Side-chain substitutions in a minibinder against an HxlR family regulator

The target was an HxlR family transcriptional regulator from Actinoplanes.

Target sequence: MAVTTKELCSVRRDVLGHVGGKWSSLVLILLETGPRRYSEIHRSSQINQRMLTLSLHQLERDGLVARSAGNTDYELTEAGRSLVEVIKSLISWTDRHYDHIVVSRDRHATATSNASAMSAGRDNSAM

Starting binder sequence: SRARTILSRMKYALPFVDSEQQGKNILEMYEREAKANPEAYNSEEYKKLKEKYEKRIEELRQQ

Structure prediction before any mutation:
Amino acid sequence: MAVTTKELCSVRRDVLGHVGGKWSSLVLILLETGPRRYSEIHRSSQINQRMLTLSLHQLERDGLVARSAGNTDYELTEAGRSLVEVIKSLISWTDRHYDHIVVSRDRHATATSNASAMSAGRDNSAM
Amino acid sequence: SRARTILSRMKYALPFVDSEQQGKNILEMYEREAKANPEAYNSEEYKKLKEKYEKRIEELRQQ
């Protein structure tokens, strides 16, 4: 099968979206415990029905989730299980860099606040 | 081990808990799985994970 550069870029973006997407990532993680009905995923995830239906459709389209023949249960495919490991690796990476990120956020917030205070031209607010 | 697998799954779902009801329902789901495996259910790690879920749920209740 021939794959265009545009199609490859779109597939990469979609898969990155699944990893970074709040709903897609949660659905994938919840299915790691085994096959689940739509209603059970809905109850556990608390994702509104429109977004859950869309997320499951997109995951099915990309071959990350499947429904068994004659079955309403959603389950991870081998590719889906592999992607869950990538999601876990990203969470672990975030945990390892947590302190650095928090410090960086604090420095950025302080710099932004100082820049705003200077540009406001106020001379009497510090009384 | 199966106990470590159950607890690992429970651990990695916690970052996605963003509402009180979601947290309760996810905790209930993992607790049901853990109760089927006494090694997991009786572990100190399970107790600590459940406490983390309960703390997060309470934080979300107060929003």

All structures and binding effects described here were predicted by computation, and none was measured.

1. For E28W, predicted binding was far lower than for the starting design. E28, on the binder's second helix, had formed a salt bridge with target R43, whereas tryptophan found no lasting partner. The contacts did not show whether the lost charge pair or the bulky ring was responsible. Glutamate was retained.

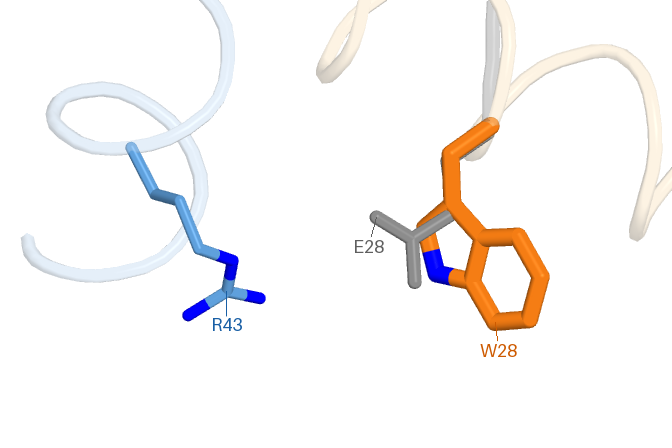
E28W is shown beside target R43, with the old side chain in gray, the new one in orange and the target in blue. These views use one predicted model apiece and draw its polar contacts as dashes; the description keeps to bonds found in a majority of the models.

2. Predicted affinity after S19R/M29Q stood far below that of the best design so far. Binder S19, in a loop, had made no regular contact, while M29 on the second helix had rested against target L30 and R36. The variant could not be placed reliably on the target. Polar glutamine may have suited the leucine poorly, but the two effects could not be separated, and both substitutions were dropped.

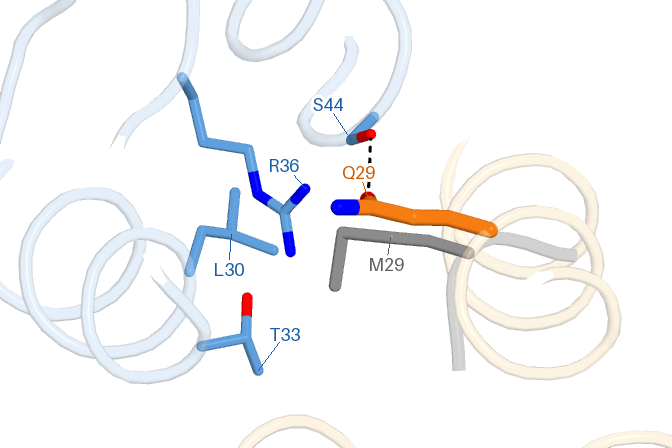
M29Q is shown with target L30, T33, R36 and S44.

3. The M29F variant gained predicted affinity. Phenylalanine kept the methionine's contacts with target L30 and R36 and also reached T33 and S44. Elsewhere, binder F16 came against target K22, and binder Y30 against target L30. The broad, rigid ring probably filled this site more completely than the flexible methionine had. M29F was carried forward.

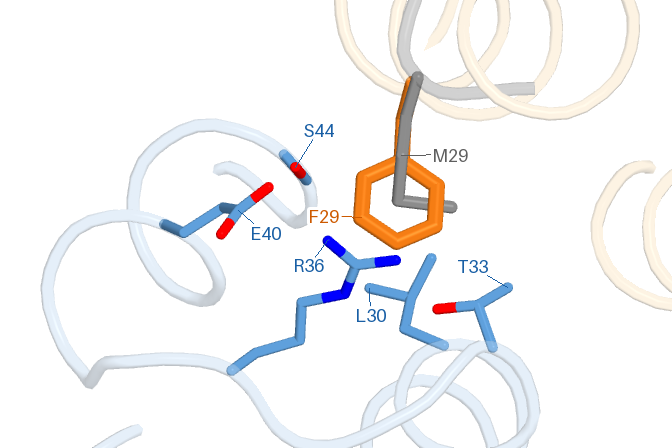
M29F is shown among target L30, T33, R36, E40 and S44.

4. In the Y12A/F29Y variant, the modelled association was weaker than in the best design so far. Y12, on the binder's first helix, had lain against target K88 and I91 and hydrogen-bonded to S92. Alanine touched target I29 and K88 but lost I91 and S92, and binder F16 also lost I91. Tyrosine at position 29 kept the phenylalanine's contacts, reached target E40, and added hydrogen bonds to T33, R36 and the L30 backbone. Losses around position 12 may have outweighed these additions, although neither substitution was isolated. Neither was kept.

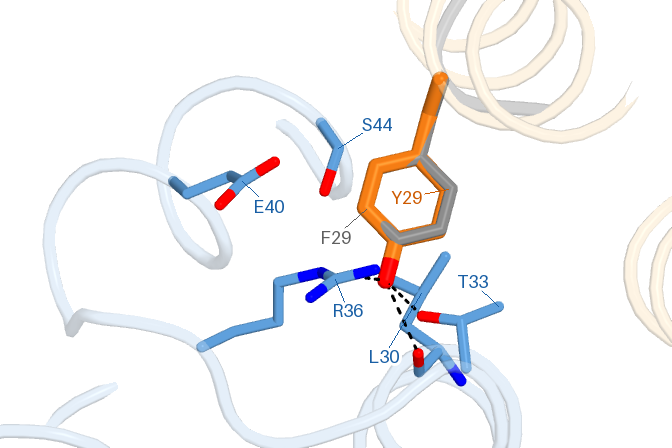
F29Y is shown among target L30, T33, R36, E40 and S44.

5. The prediction for N25D/F29L was a large fall in binding. N25, on the binder's second helix, had hydrogen-bonded to the backbone of target R43 and lain against S44 and Q46. Aspartate lacks the amide's hydrogen-bond donor, and leucine offers less surface than phenylalanine to target L30 and R36. Either could have mattered, but no dependable binding arrangement emerged, and the pair was discarded.

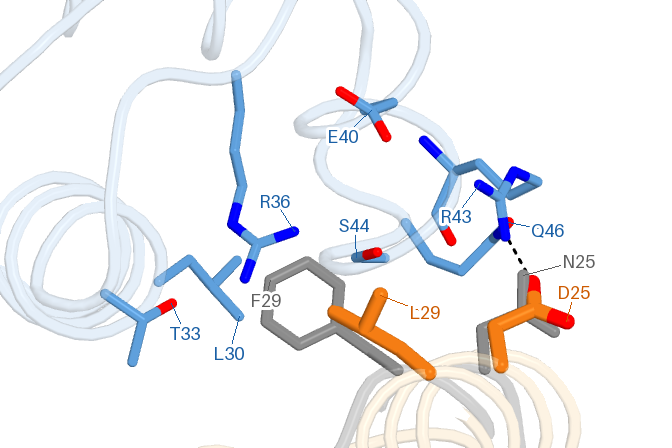
N25D/F29L is shown with target residues including L30, R36, R43, S44 and Q46.

6. Y30W appeared, in the computation, to hurt binding severely. The tyrosine on the binder's second helix had rested against target L30, and with tryptophan the position of the binder became uncertain. The larger double ring may not have fitted that space, so Y30 stayed.

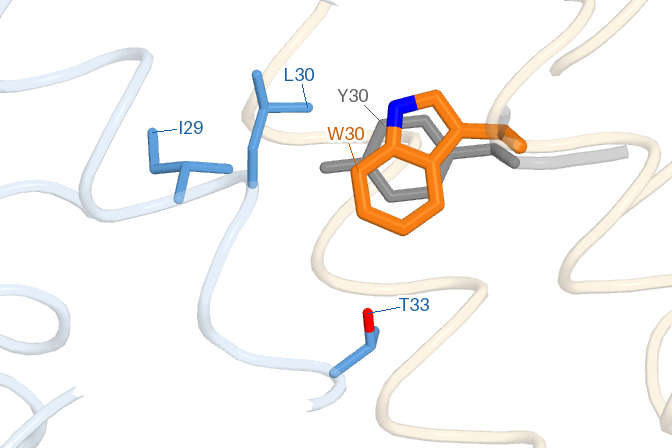
Y30W is shown near target I29, L30 and T33.

7. For P15V, predicted binding was lower. Proline on the binder's first helix had only grazed target I91, whereas valine pressed against it. The closer nonpolar contact did not explain the decline, which may instead have reflected how branched valine sat in the helix. Proline was retained.

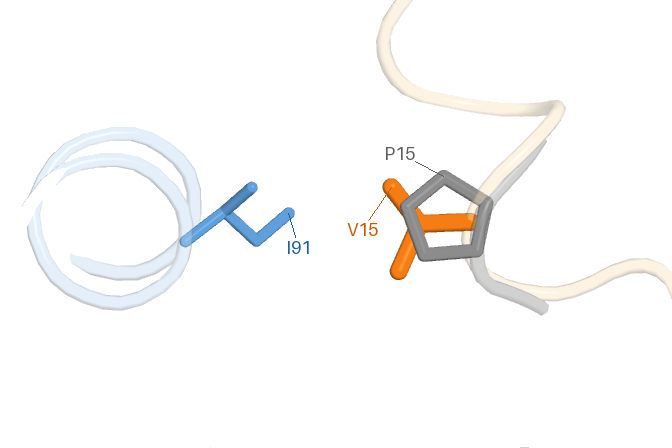
P15V is shown beside target I91.

8. Computed affinity after Q22Y/N25Q fell far below that of the best design so far. On the binder's second helix, Q22 had hydrogen-bonded to the backbone of target S45 and touched Q46, while N25 had bonded to the R43 backbone. The variant yielded no trustworthy complex. Hydrogen bonds to backbone demand precise reach, which either the ring or the longer amide could have upset. Both original residues stayed.

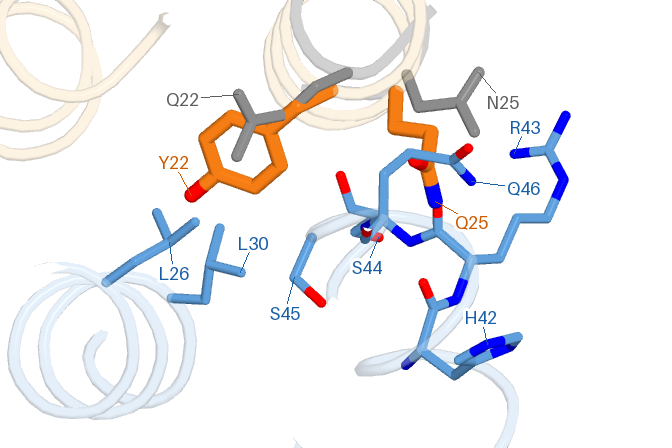
Q22Y/N25Q, laid onto the earlier design's pose, is shown with target residues including R43, S44, S45 and Q46.

9. The D18E variant roughly kept its predicted affinity. Aspartate in the binder's loop had formed a salt bridge with target K22, and glutamate did the same. The flexible lysine presumably accommodated either length of acid. With nothing gained, D18 remained.

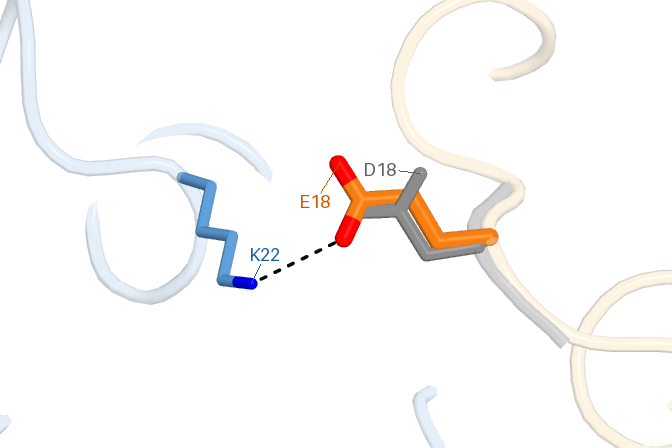
D18E is shown beside target K22.

10. In the Y12V variant, the modelled interaction was far weaker than in the best design so far. Like alanine earlier, valine touched target I29 and K88 but gave up the tyrosine's contact with I91 and its hydrogen bond to S92. A short nonpolar group apparently could not replace a long ring with a polar tip. Y12 was kept.

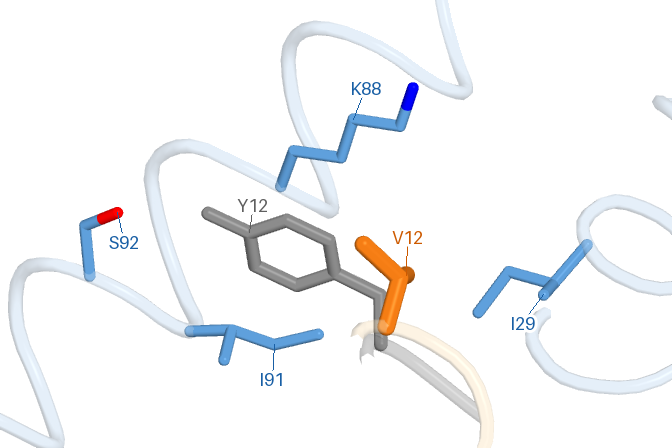
Y12V is shown with target I29, K88, I91 and S92.

11. For E33L, the forecast was that binding would drop sharply. Glutamate on the binder's second helix had lain against target T33, and leucine made no persistent contact. The loss of this modest contact hardly explained so large an effect, and the cause remained unclear. The substitution was not adopted.

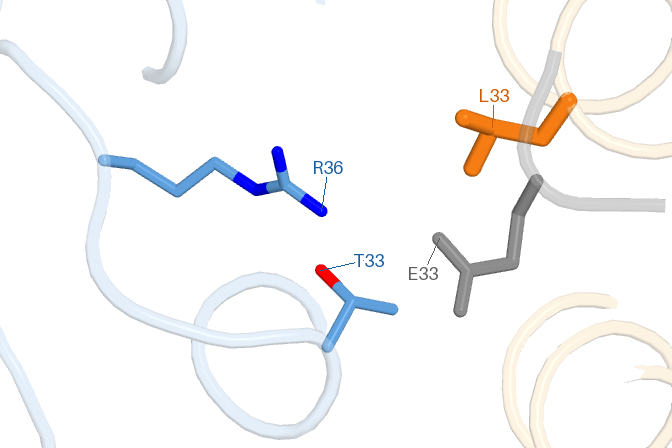
E33L is shown near target T33 and R36.

12. R32F/E33G seemed to help predicted binding. R32, on the binder's second helix, had formed a salt bridge with target E40 but also sat close to the like charge of R43, and binder E33 had touched target T33. Neither new residue engaged the target steadily, and binder R9 now lay near positively charged target R81. Relief of repulsion with R43 may have contributed, but neither substitution could be credited alone. Both were carried forward.

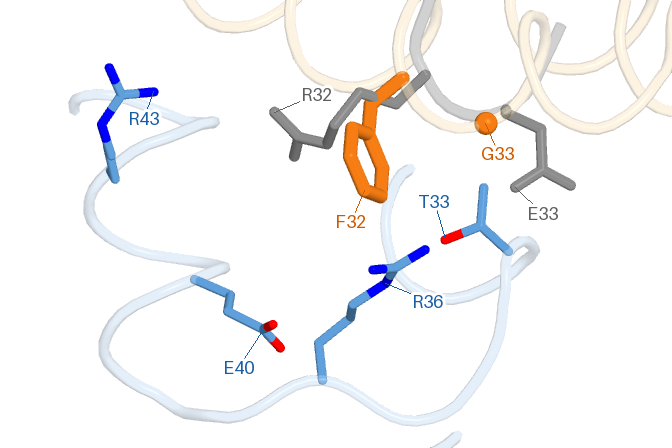
R32F/E33G is shown with target T33, R36, E40 and R43.

13. With R9H, binding was predicted to be lower. Arginine on the binder's first helix had rested against target E32 and T33 and hydrogen-bonded to the E32 backbone. Histidine still touched both residues and avoided the like-charge approach to target R81, but it made no hydrogen bond. That loss probably outweighed any electrostatic relief, and the substitution was dropped.

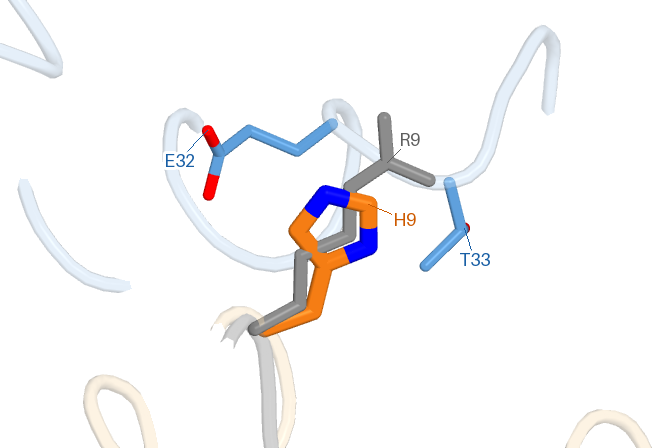
R9H is shown beside target E32 and T33.

14. Expected affinity after Y12G stood far below that of the best design so far. Glycine only brushed target I29 and I91, leaving neither the ring's contact with K88 nor the hydrogen bond to S92. It may also have loosened the binder's first helix. Every design that shortened this side chain had fared worse, and tyrosine stayed.

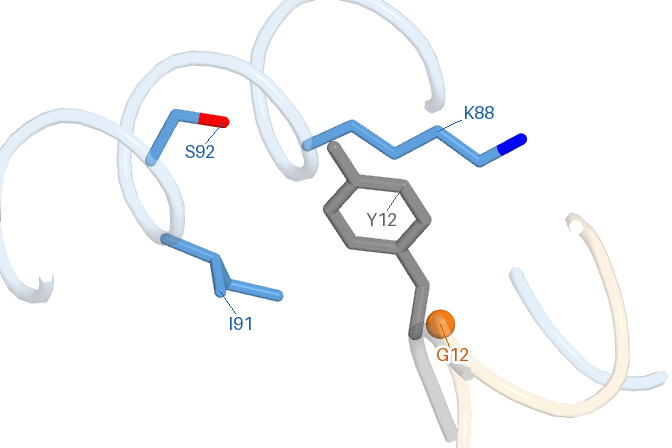
Y12G is shown with target K88, I91 and S92.

15. The S8Q variant held about the same predicted affinity. Serine on the binder's first helix had been in marginal contact with target K88, and glutamine settled on no partner. There was apparently little to lose here in this design, and S8 remained.

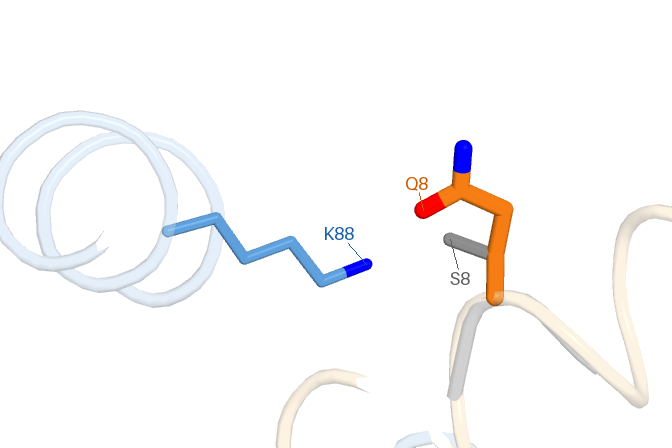
S8Q is shown near target K88.

16. In the R9S variant, modelled binding was stronger than in the best design so far. Serine lost the contact with target T33 but stayed against E32, hydrogen-bonding to it and to the backbone of target I29. The like-charge approach to target R81 disappeared, and binder S8 gained a hydrogen bond to target K88, although binder Q21 lost target Q46 and binder F29 lost target T33. Unlike histidine, serine removed the charge while still supplying hydrogen bonds, which probably explained their different outcomes. R9S was carried forward.

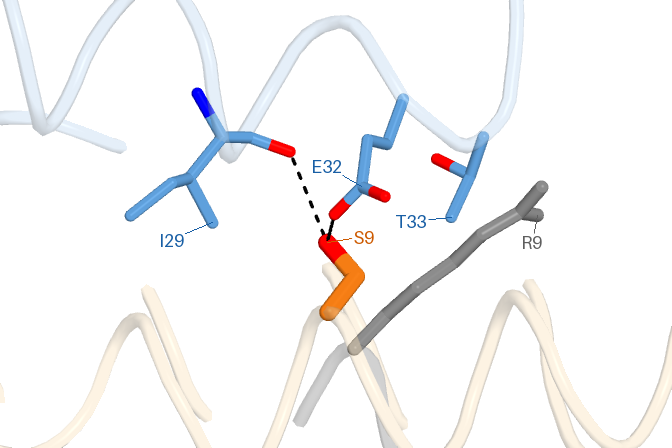
R9S is shown with target I29, E32 and T33.

17. The computed verdict on P15A was that binding stayed about level. Alanine rested against target I91, which the binder's proline had scarcely reached. Valine had made the same contact and fared worse, so touching I91 from this position seemed to offer no benefit in itself. Proline was kept.

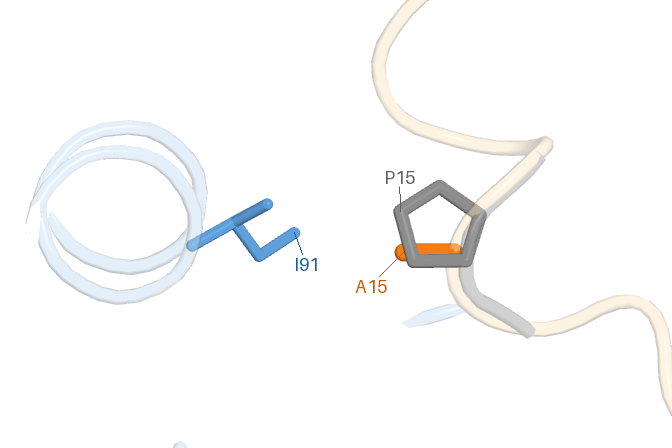
P15A is shown beside target I91.

18. E28R seemed to matter little for predicted binding. Arginine gave up the glutamate's salt bridge with target R43 and made no stable contact of its own. The bridge thus appeared dispensable in this design. The earlier decline with tryptophan may have owed more to its bulky ring, although the binder had changed in between. E28 remained.

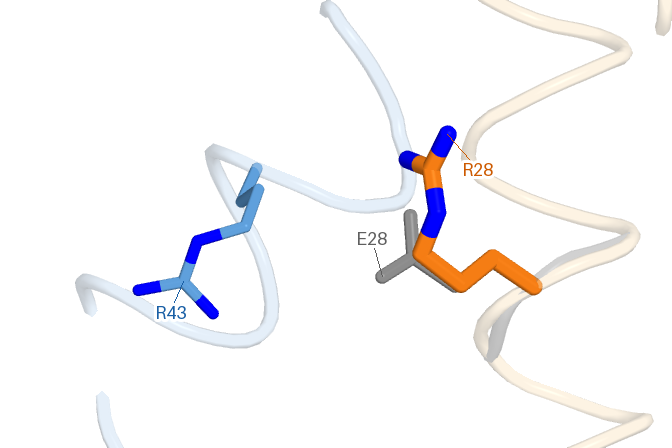
E28R is shown beside target R43.

The best design overall carried R9S/M29F/R32F/E33G. It was predicted to bind far better than the starting design, and its interface was modelled with confidence.

Final binder sequence: SRARTILSSMKYALPFVDSEQQGKNILEFYEFGAKANPEAYNSEEYKKLKEKYEKRIEELRQQ

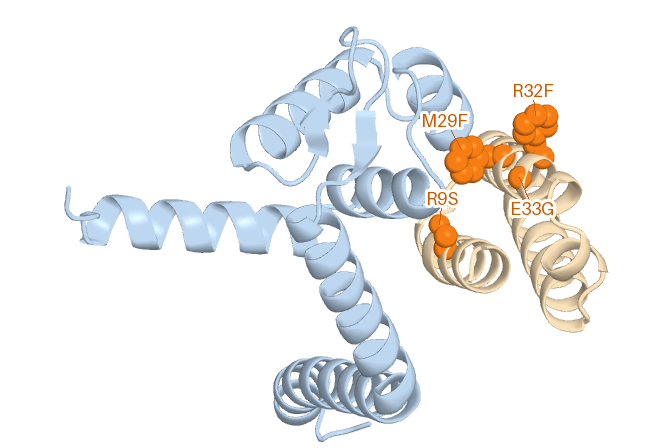
The whole final complex is shown with the target in pale blue, the binder in pale orange and the side chains that differ from the start as orange spheres.

Against this target, the predictions favored an interface carried by aromatic side chains and well-placed hydrogen bonds. On the binder's first helix, they favored tyrosine at position 12, spanning target K88, I91 and S92, and a small, neutral hydrogen-bonding residue at position 9, beside target I29 and E32. Binder F16 covered target K22, S25, L26, I29 and I91, although it was never varied. On the second helix, phenylalanine was preferred at position 29, against target L30, R36 and S44, with tyrosine beside it at position 30. The amides of binder Q22 and N25 bonded to the target backbone at S45 and R43 and appeared worth preserving, though they were changed only in paired substitutions.

Binder positions 8, 15, 18 and 28 each tolerated an alternative without predicted gain. The predictions argued against short side chains at position 12, tryptophan at 28 or 30, histidine at 9, valine at 15 and leucine at 33. More tentatively, they favored keeping positive charge at binder positions 9 and 32 away from target R81 and R43.